The target is a DUF29 domain-containing protein from Methylobacterium, or possibly one domain of it: MVEPAPGTPAALVRRLLANLLKAALTADDRHSLAWRQEARRIRSQLMANPSALERLKIDGLWWLAIGDAEAPELRAEEKMIEWGQPKICPITIAEISASDFDVDRAVQHLRETAATG

The starting design is an 82-residue helical minibinder: SLVEEVLKIVEEIYREYRRRGGDYNFAFEELLKRLRRESPEYLKVFEDMYLQFVDKHGDNRENFDRFFKEFLEYLREELRKQ

The target's site combines helical surfaces, including Ala10, Arg14, Gly60, Trp63 and Leu64, with loop residues such as Arg55 to Ile58 and Lys87. All structures and outcomes here are computational predictions, untested by experiment. Mutations always refer to the binder.

Q: Is Asp55Gly predicted to make the starting binder stickier to the target?

A: No, about equally sticky in the model. The aspartate hydrogen-bonds to target Thr8 and the backbone of Ala10, while glycine only brushes target Arg55. Those bonds appear dispensable, and the start remains the running best.

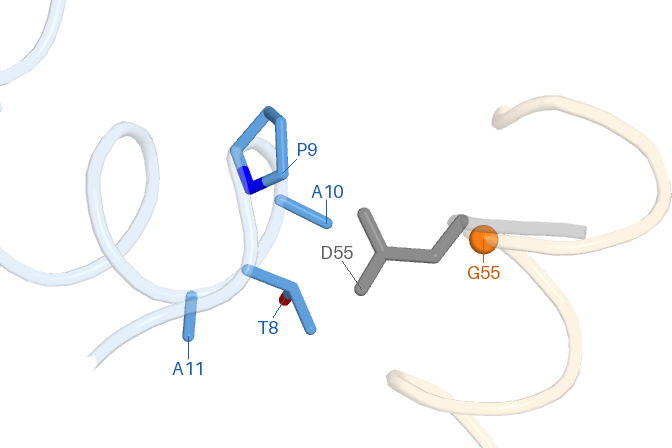
Asp55Gly beside target Thr8 and Ala10, with the old side chain gray, the new residue orange and the target's residues blue. Only one of the repeated predictions is pictured each time, with dashes for its possible hydrogen bonds; the text follows the consensus of the predictions, so the two can differ.

Q: Up, down or flat: how does Asn25Glu affect predicted binding?

A: Flat. Glutamate rests against target Trp63 and Lys87, which asparagine only grazes. An acid near lysine looks attractive, but the closer contact brings no evident benefit and is not kept.

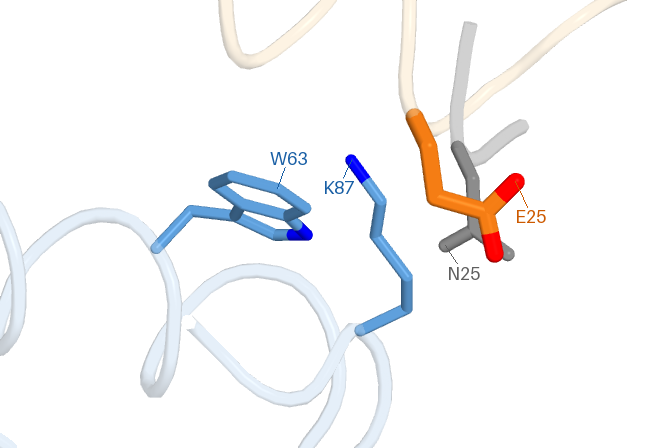
Asn25Glu beside target Trp63 and Lys87.

Q: Can you tell whether Asn60Gly + Arg61Ala damages the interface?

A: Binding is predicted to hold. Binder position 60 stays marginal. Ala61 gives up arginine's salt bridge to target Asp59 but bonds to it through the backbone, and binder Glu62 gains a salt bridge to target Lys57. One charge pair may offset the other. The running best is unchanged.

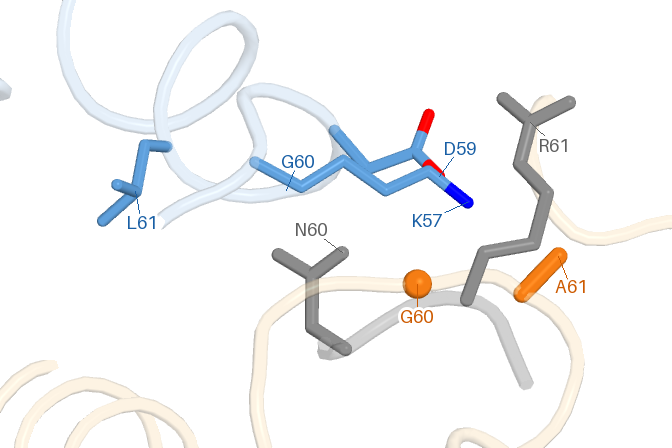
Asn60Gly + Arg61Ala near target Lys57 and Asp59.

Q: Evaluate Tyr24Ser + Asp55Leu: better binder, worse binder or equivalent?

A: A far worse binder by prediction, so it is dropped. No reliable bound arrangement emerges. Serine removes a ring that lies against target Asp59 and hydrogen-bonds to the Gly60 backbone, while leucine replaces the polar partner of target Thr8 with a greasy group. Either could be responsible.

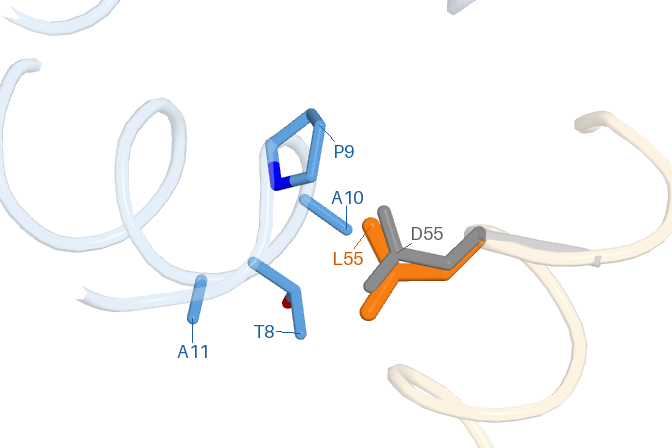
Asp55Leu near target Thr8 and Ala10, with the mutant laid onto the earlier design's pose.

Q: Does Val54Ala make the modelled binder stickier?

A: Yes, it is predicted to be stickier and becomes the running best. Valine presses on target Ala10, whereas alanine only skims Ala10 and Leu56. Meanwhile, binder Asp59 gains a backbone-to-backbone hydrogen bond with target Lys57. The smaller side chain may let the neighboring binder loop settle closer.

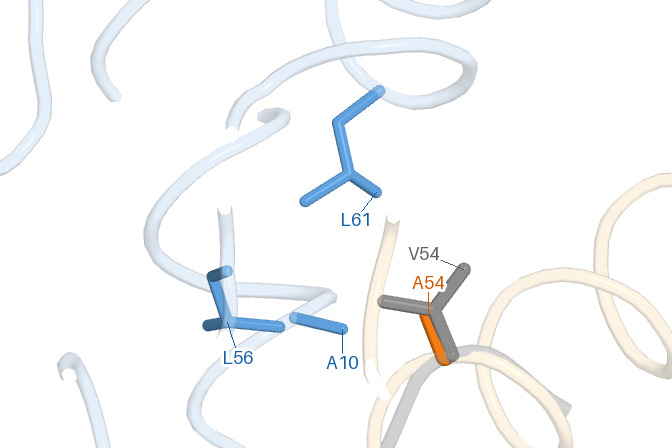
Val54Ala among target Ala10, Leu56 and Leu61.

Q: Does predicted binding go up, go down or stay flat with Tyr24Phe + Asp59Leu?

A: Sharply down, and the pair is discarded. Phe24 loses tyrosine's hydrogen bond but contacts target Asp59, Gly60 and Trp63. In the running best, the binder's own Asp59 hydrogen-bonds to the target backbone from Ile58 to Leu61, where a helix begins and exposed NH groups suit a carboxylate. Leucine cannot cap a helix this way, a plausible cause that the pair does not isolate.

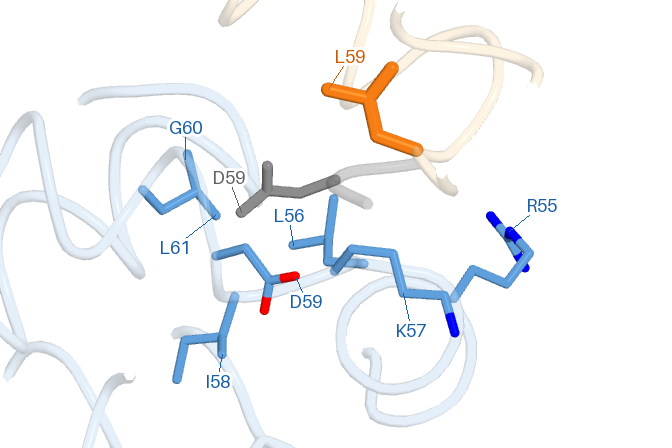
Asp59Leu beside target Arg55 through Leu61.

Q: Would you expect Tyr50His + Arg61Asn to damage the interface?

A: Yes, predicted binding suffers badly, and neither mutation stays. His50 still meets target Gly60, but Asn61 loses arginine's hold on target Asp59, and binder Asp59 sheds some hydrogen bonds. Since an earlier mutant tolerates Ala61, the missing salt bridge alone seems an insufficient explanation.

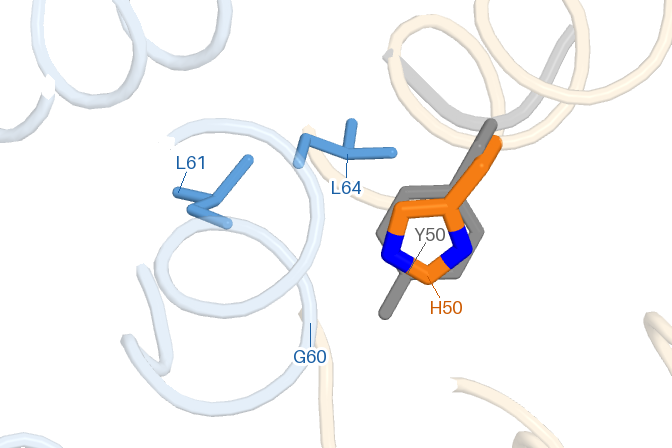
Tyr50His near target Gly60, Leu61 and Leu64.

Q: Is Tyr24Lys + Phe28His + Asp55Ile a better, worse or equivalent binder?

A: Far worse in the prediction, and it is set aside. The model cannot place it with confidence. Phe28 normally covers target Gly60, Trp63 and Leu64, next to binder Tyr24. Making both positions more polar, while putting a hydrophobic residue by target Thr8, may mismatch both patches.

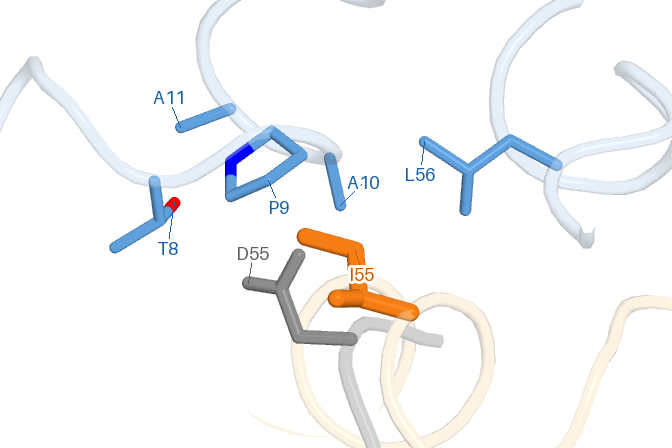
Asp55Ile near target Thr8 and Ala10, with the mutant superimposed on the earlier design's pose.

Q: Should Phe28Met + Gly58Val make the binder stickier?

A: Yes, stickier by prediction, and both mutations enter the running best. Met28 keeps the contacts with target Gly60 and Trp63 but leaves Leu64, and Val58 has no lasting target contact. Binder Tyr24 and Arg36 gain contacts with target Gly60 and Gly67, respectively, although binder Asp59 loses some bonds. Flexible methionine may help the helix seat itself, but its contribution is not isolated.

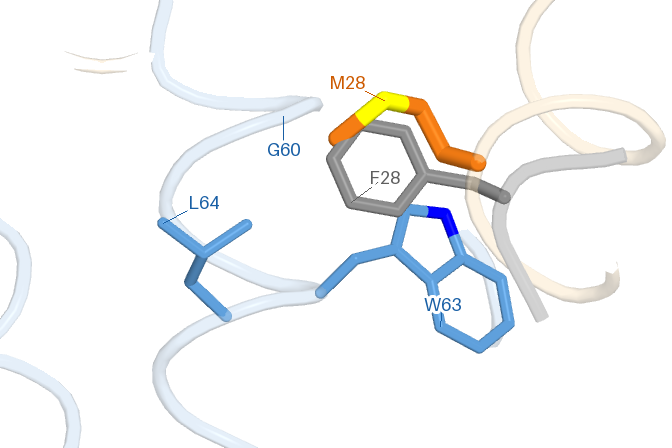
Phe28Met beside target Gly60, Trp63 and Leu64.

Q: Up, down or flat: where does Ala54Tyr take computed binding?

A: Far down, so alanine stays. Tyrosine reaches target Ala10, Leu56 and Leu61 and hydrogen-bonds to the Lys57 backbone. However, the binder shifts, and its Met28, Leu32 and Asp55 each lose an interaction. The ring seems to act as a wedge, gaining local contact at the expense of the wider fit.

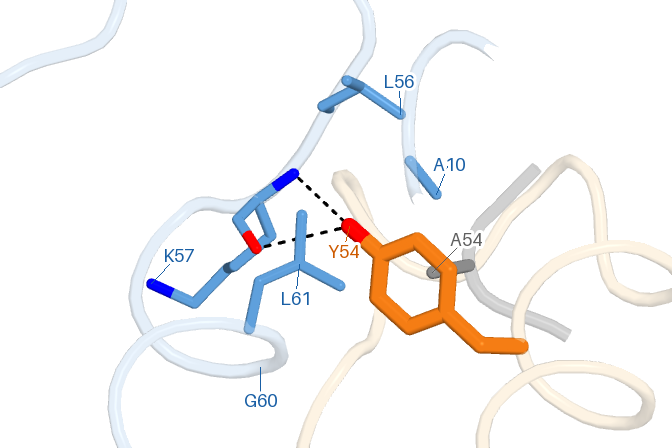
Ala54Tyr among target Ala10, Leu56, Lys57 and Leu61.

Q: Can you say whether Asp59Asn harms the interface?

A: Yes, binding is expected to suffer, and aspartate is retained. Both residues lie against target Lys57, so losing the negative charge near that lysine and the helix start may matter. Binder Tyr24 also loses its packing against target Gly60, and binder Asn25 its hydrogen bond to target Trp63.

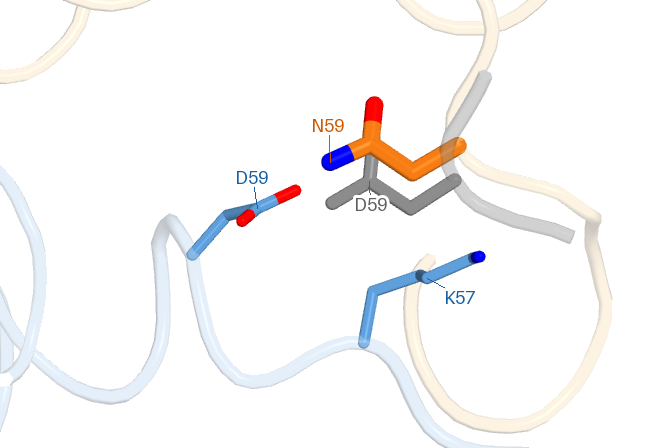
Asp59Asn near target Lys57 and Asp59.

Q: Evaluate Asp55Tyr: better, worse or equivalent?

A: A much worse predicted binder, which is not kept. It has no dependable docked position. Since glycine gives up the bonds to target Thr8 and Ala10 without penalty in the starting design, the likelier problem is fitting a bulky ring here.

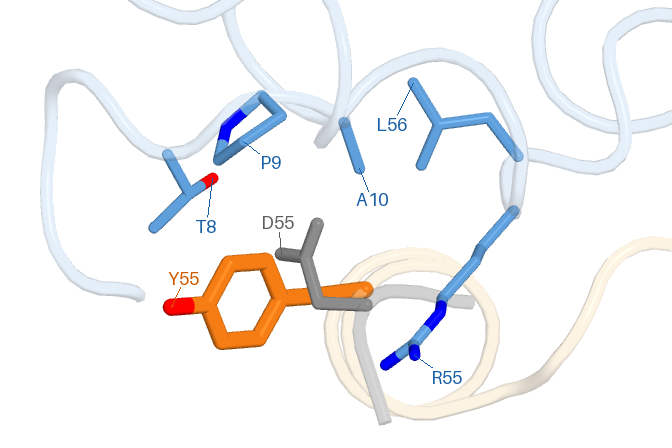
Asp55Tyr near target Thr8, Pro9 and Ala10.

Q: Does Asn25Thr make the binder stickier in the model?

A: No, it is predicted to be far less sticky, so asparagine stays. Threonine trades a hydrogen bond to target Trp63 for packing against Trp63 and Lys87, and binder Arg36 leaves target Gly67. Glutamate packs similarly without harm in the starting design, so these contacts do not fully explain the drop. Threonine's branched shape may sit poorly in this helix.

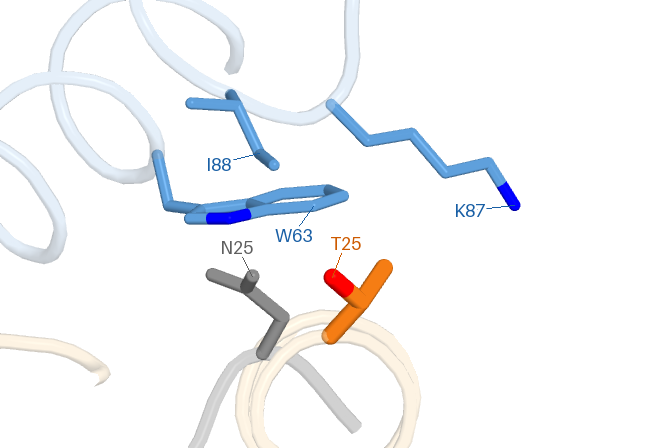
Asn25Thr beside target Trp63, Lys87 and Ile88.

Q: Is predicted binding up, down or flat with Ala54Ile + Lys56Arg + Val58Ile?

A: Steeply down, and all three are dropped. Ile54 meets target Gly60 and Leu61, while Ile58 rests on target Arg55 and Arg56 grazes it. Binder Tyr24 and Met28 lose their packing against target Gly60, and binder Asp55 its bond to target Thr8. Crowding at position 54 would fit the valine and tyrosine results, though the other mutations may contribute.

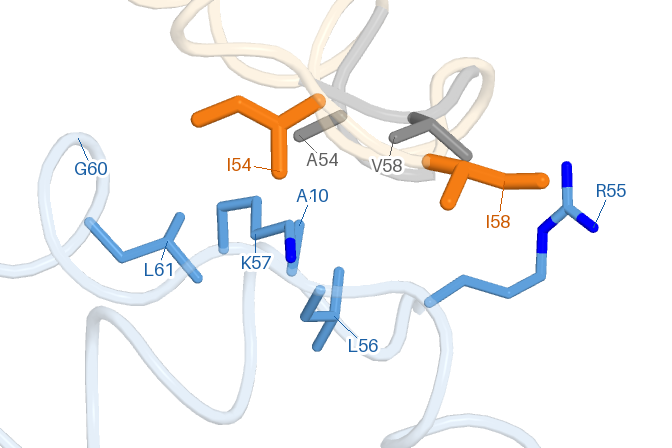
Ala54Ile + Val58Ile near target Arg55, Gly60 and Leu61.

Q: Would Glu47Thr damage the modelled interface?

A: Yes, predicted binding suffers greatly, and glutamate remains. Threonine still touches target Leu64 but loses the salt bridge to target Arg14. That pairing appears to outweigh any relief from removing an acid near target Asp68.

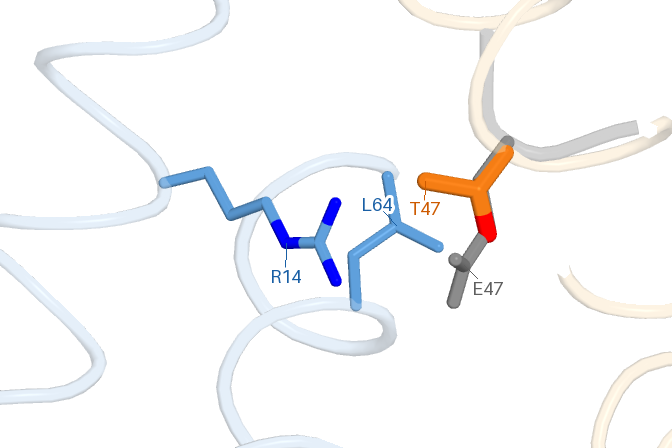
Glu47Thr beside target Arg14 and Leu64.

Q: How does Tyr24Phe + Val58Gly + Asn60Gly rate: better, worse or equivalent?

A: A better predicted binder, and the new running best. Phe24 gives up the hydrogen bond to target Gly60 and adds contact with Trp63. The glycines hardly touch the target, but between them binder Asp59 now hydrogen-bonds along the target backbone from Lys57 to Leu61. A more flexible loop, the altered ring packing or both could account for the gain.

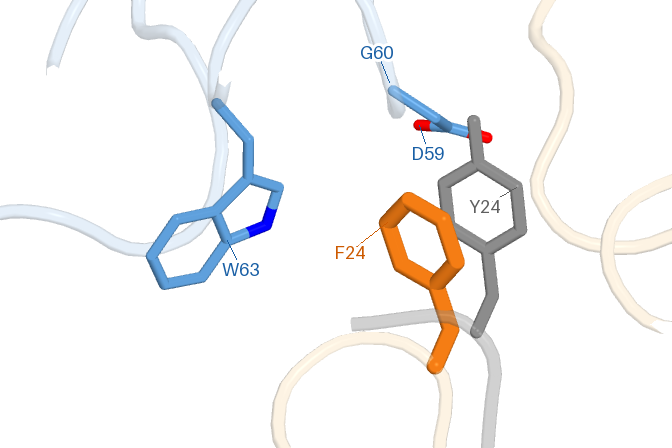
Tyr24Phe beside target Asp59, Gly60 and Trp63.

Q: Is Asp59Ile expected to make this binder stickier?

A: No, less sticky in the prediction, so it is rejected. Isoleucine cannot reproduce aspartate's bonds to the target backbone and merely brushes target Lys57. Binder Arg61 also loses its grip on target Asp59, suggesting that the disturbance spreads beyond the loop.

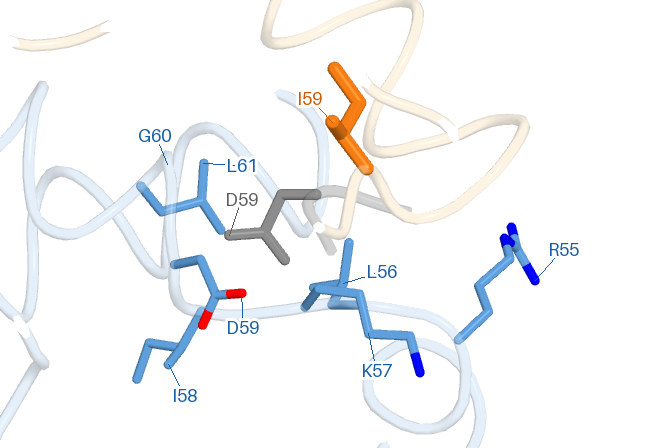
Asp59Ile beside target Arg55 through Leu61.

Q: Up, down or flat: what does Asp55Val + Asp59Glu + Arg61Asn do to predicted binding?

A: Down by a wide margin, leaving the running best unchanged. Glu59 preserves much of the bonding to the target backbone, but Val55 loses target Thr8, Ala10 and Arg55, and Asn61 scarcely reaches target Asp59. Weakening both flanks of the loop may be the cause, though no single mutation can be blamed.

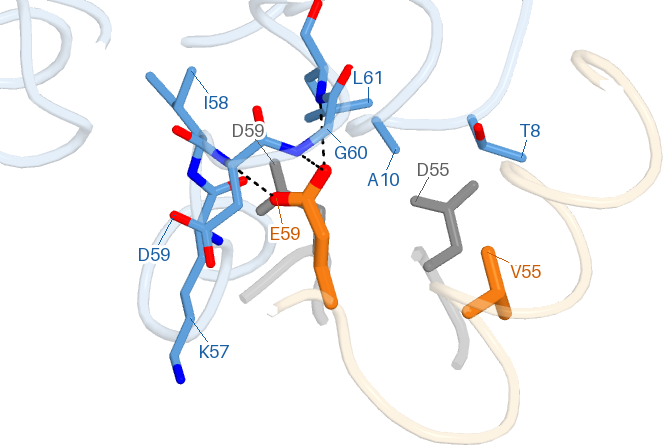
Asp55Val + Asp59Glu near target Thr8, Ala10 and Lys57 through Leu61.

Q: Can you tell whether Asp59Gly + Arg61Ala damages the interface?

A: Binding is expected to hold, and the running best stands. The aspartate's hydrogen bonds and the arginine's salt bridge disappear, while binder Gly58 gains a backbone bond with target Lys57 and binder Leu51 meets target Arg14. A glycine-rich loop may find another way to fit, although the contacts only partly explain such tolerance.

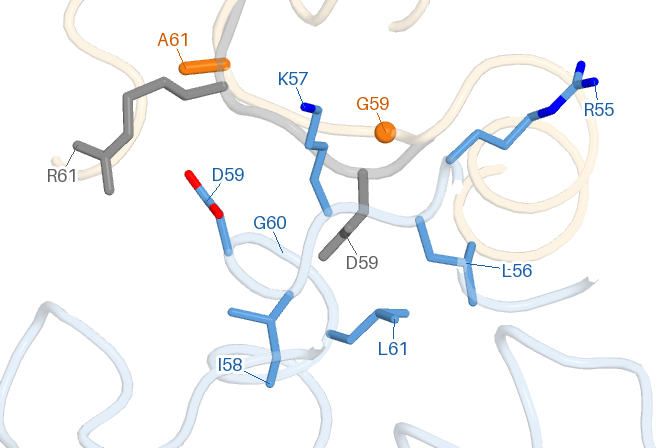
Asp59Gly + Arg61Ala beside target Arg55 through Leu61.

The overall best, predicted to bind far better than the start, carries Tyr24Phe + Phe28Met + Val54Ala + Asn60Gly, with position 58 back at glycine: SLVEEVLKIVEEIYREYRRRGGDFNFAMEELLKRLRRESPEYLKVFEDMYLQFADKHGDGRENFDRFFKEFLEYLREELRKQ

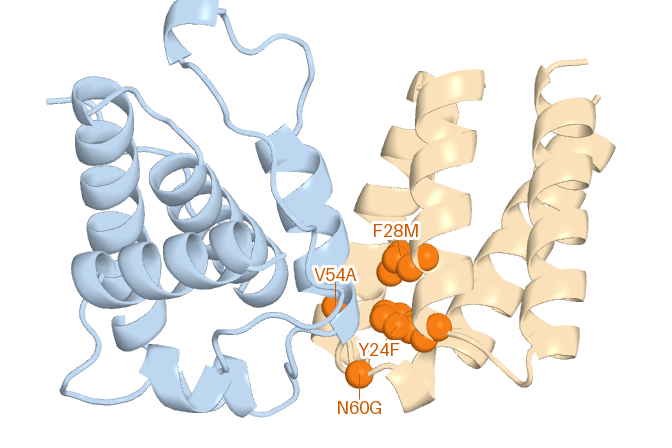
The final complex, with the target pale blue, the binder pale orange and the side chains that differ from the start as orange spheres.

The predictions favor a binder that covers the target's Gly60, Trp63 and Leu64 patch with hydrophobic side chains, here Phe24, Met28 and Leu32, supported by Tyr50 and Leu51. Around this core, they favor an acid at binder position 47 facing target Arg14, and asparagine over threonine at 25 beside target Trp63. Binder Glu29 pairs with target Lys87, though it goes untested, as do binder Leu32 and Leu51.

At binder position 54 the predictions favor a small residue, since larger ones touch more of the target yet fare worse. Position 55 accepts aspartate or glycine, while bulky or branched hydrophobic residues there appear only in much poorer mutants.

In the binder loop, the favored arrangement is Asp59 between glycines, capping the start of a target helix. Glycine at 59 is tolerated alongside Ala61, but asparagine and large hydrophobic residues at 59 are best avoided. Across the site, the predictions favor side chains that let the whole interface seat together over those that merely add local contact.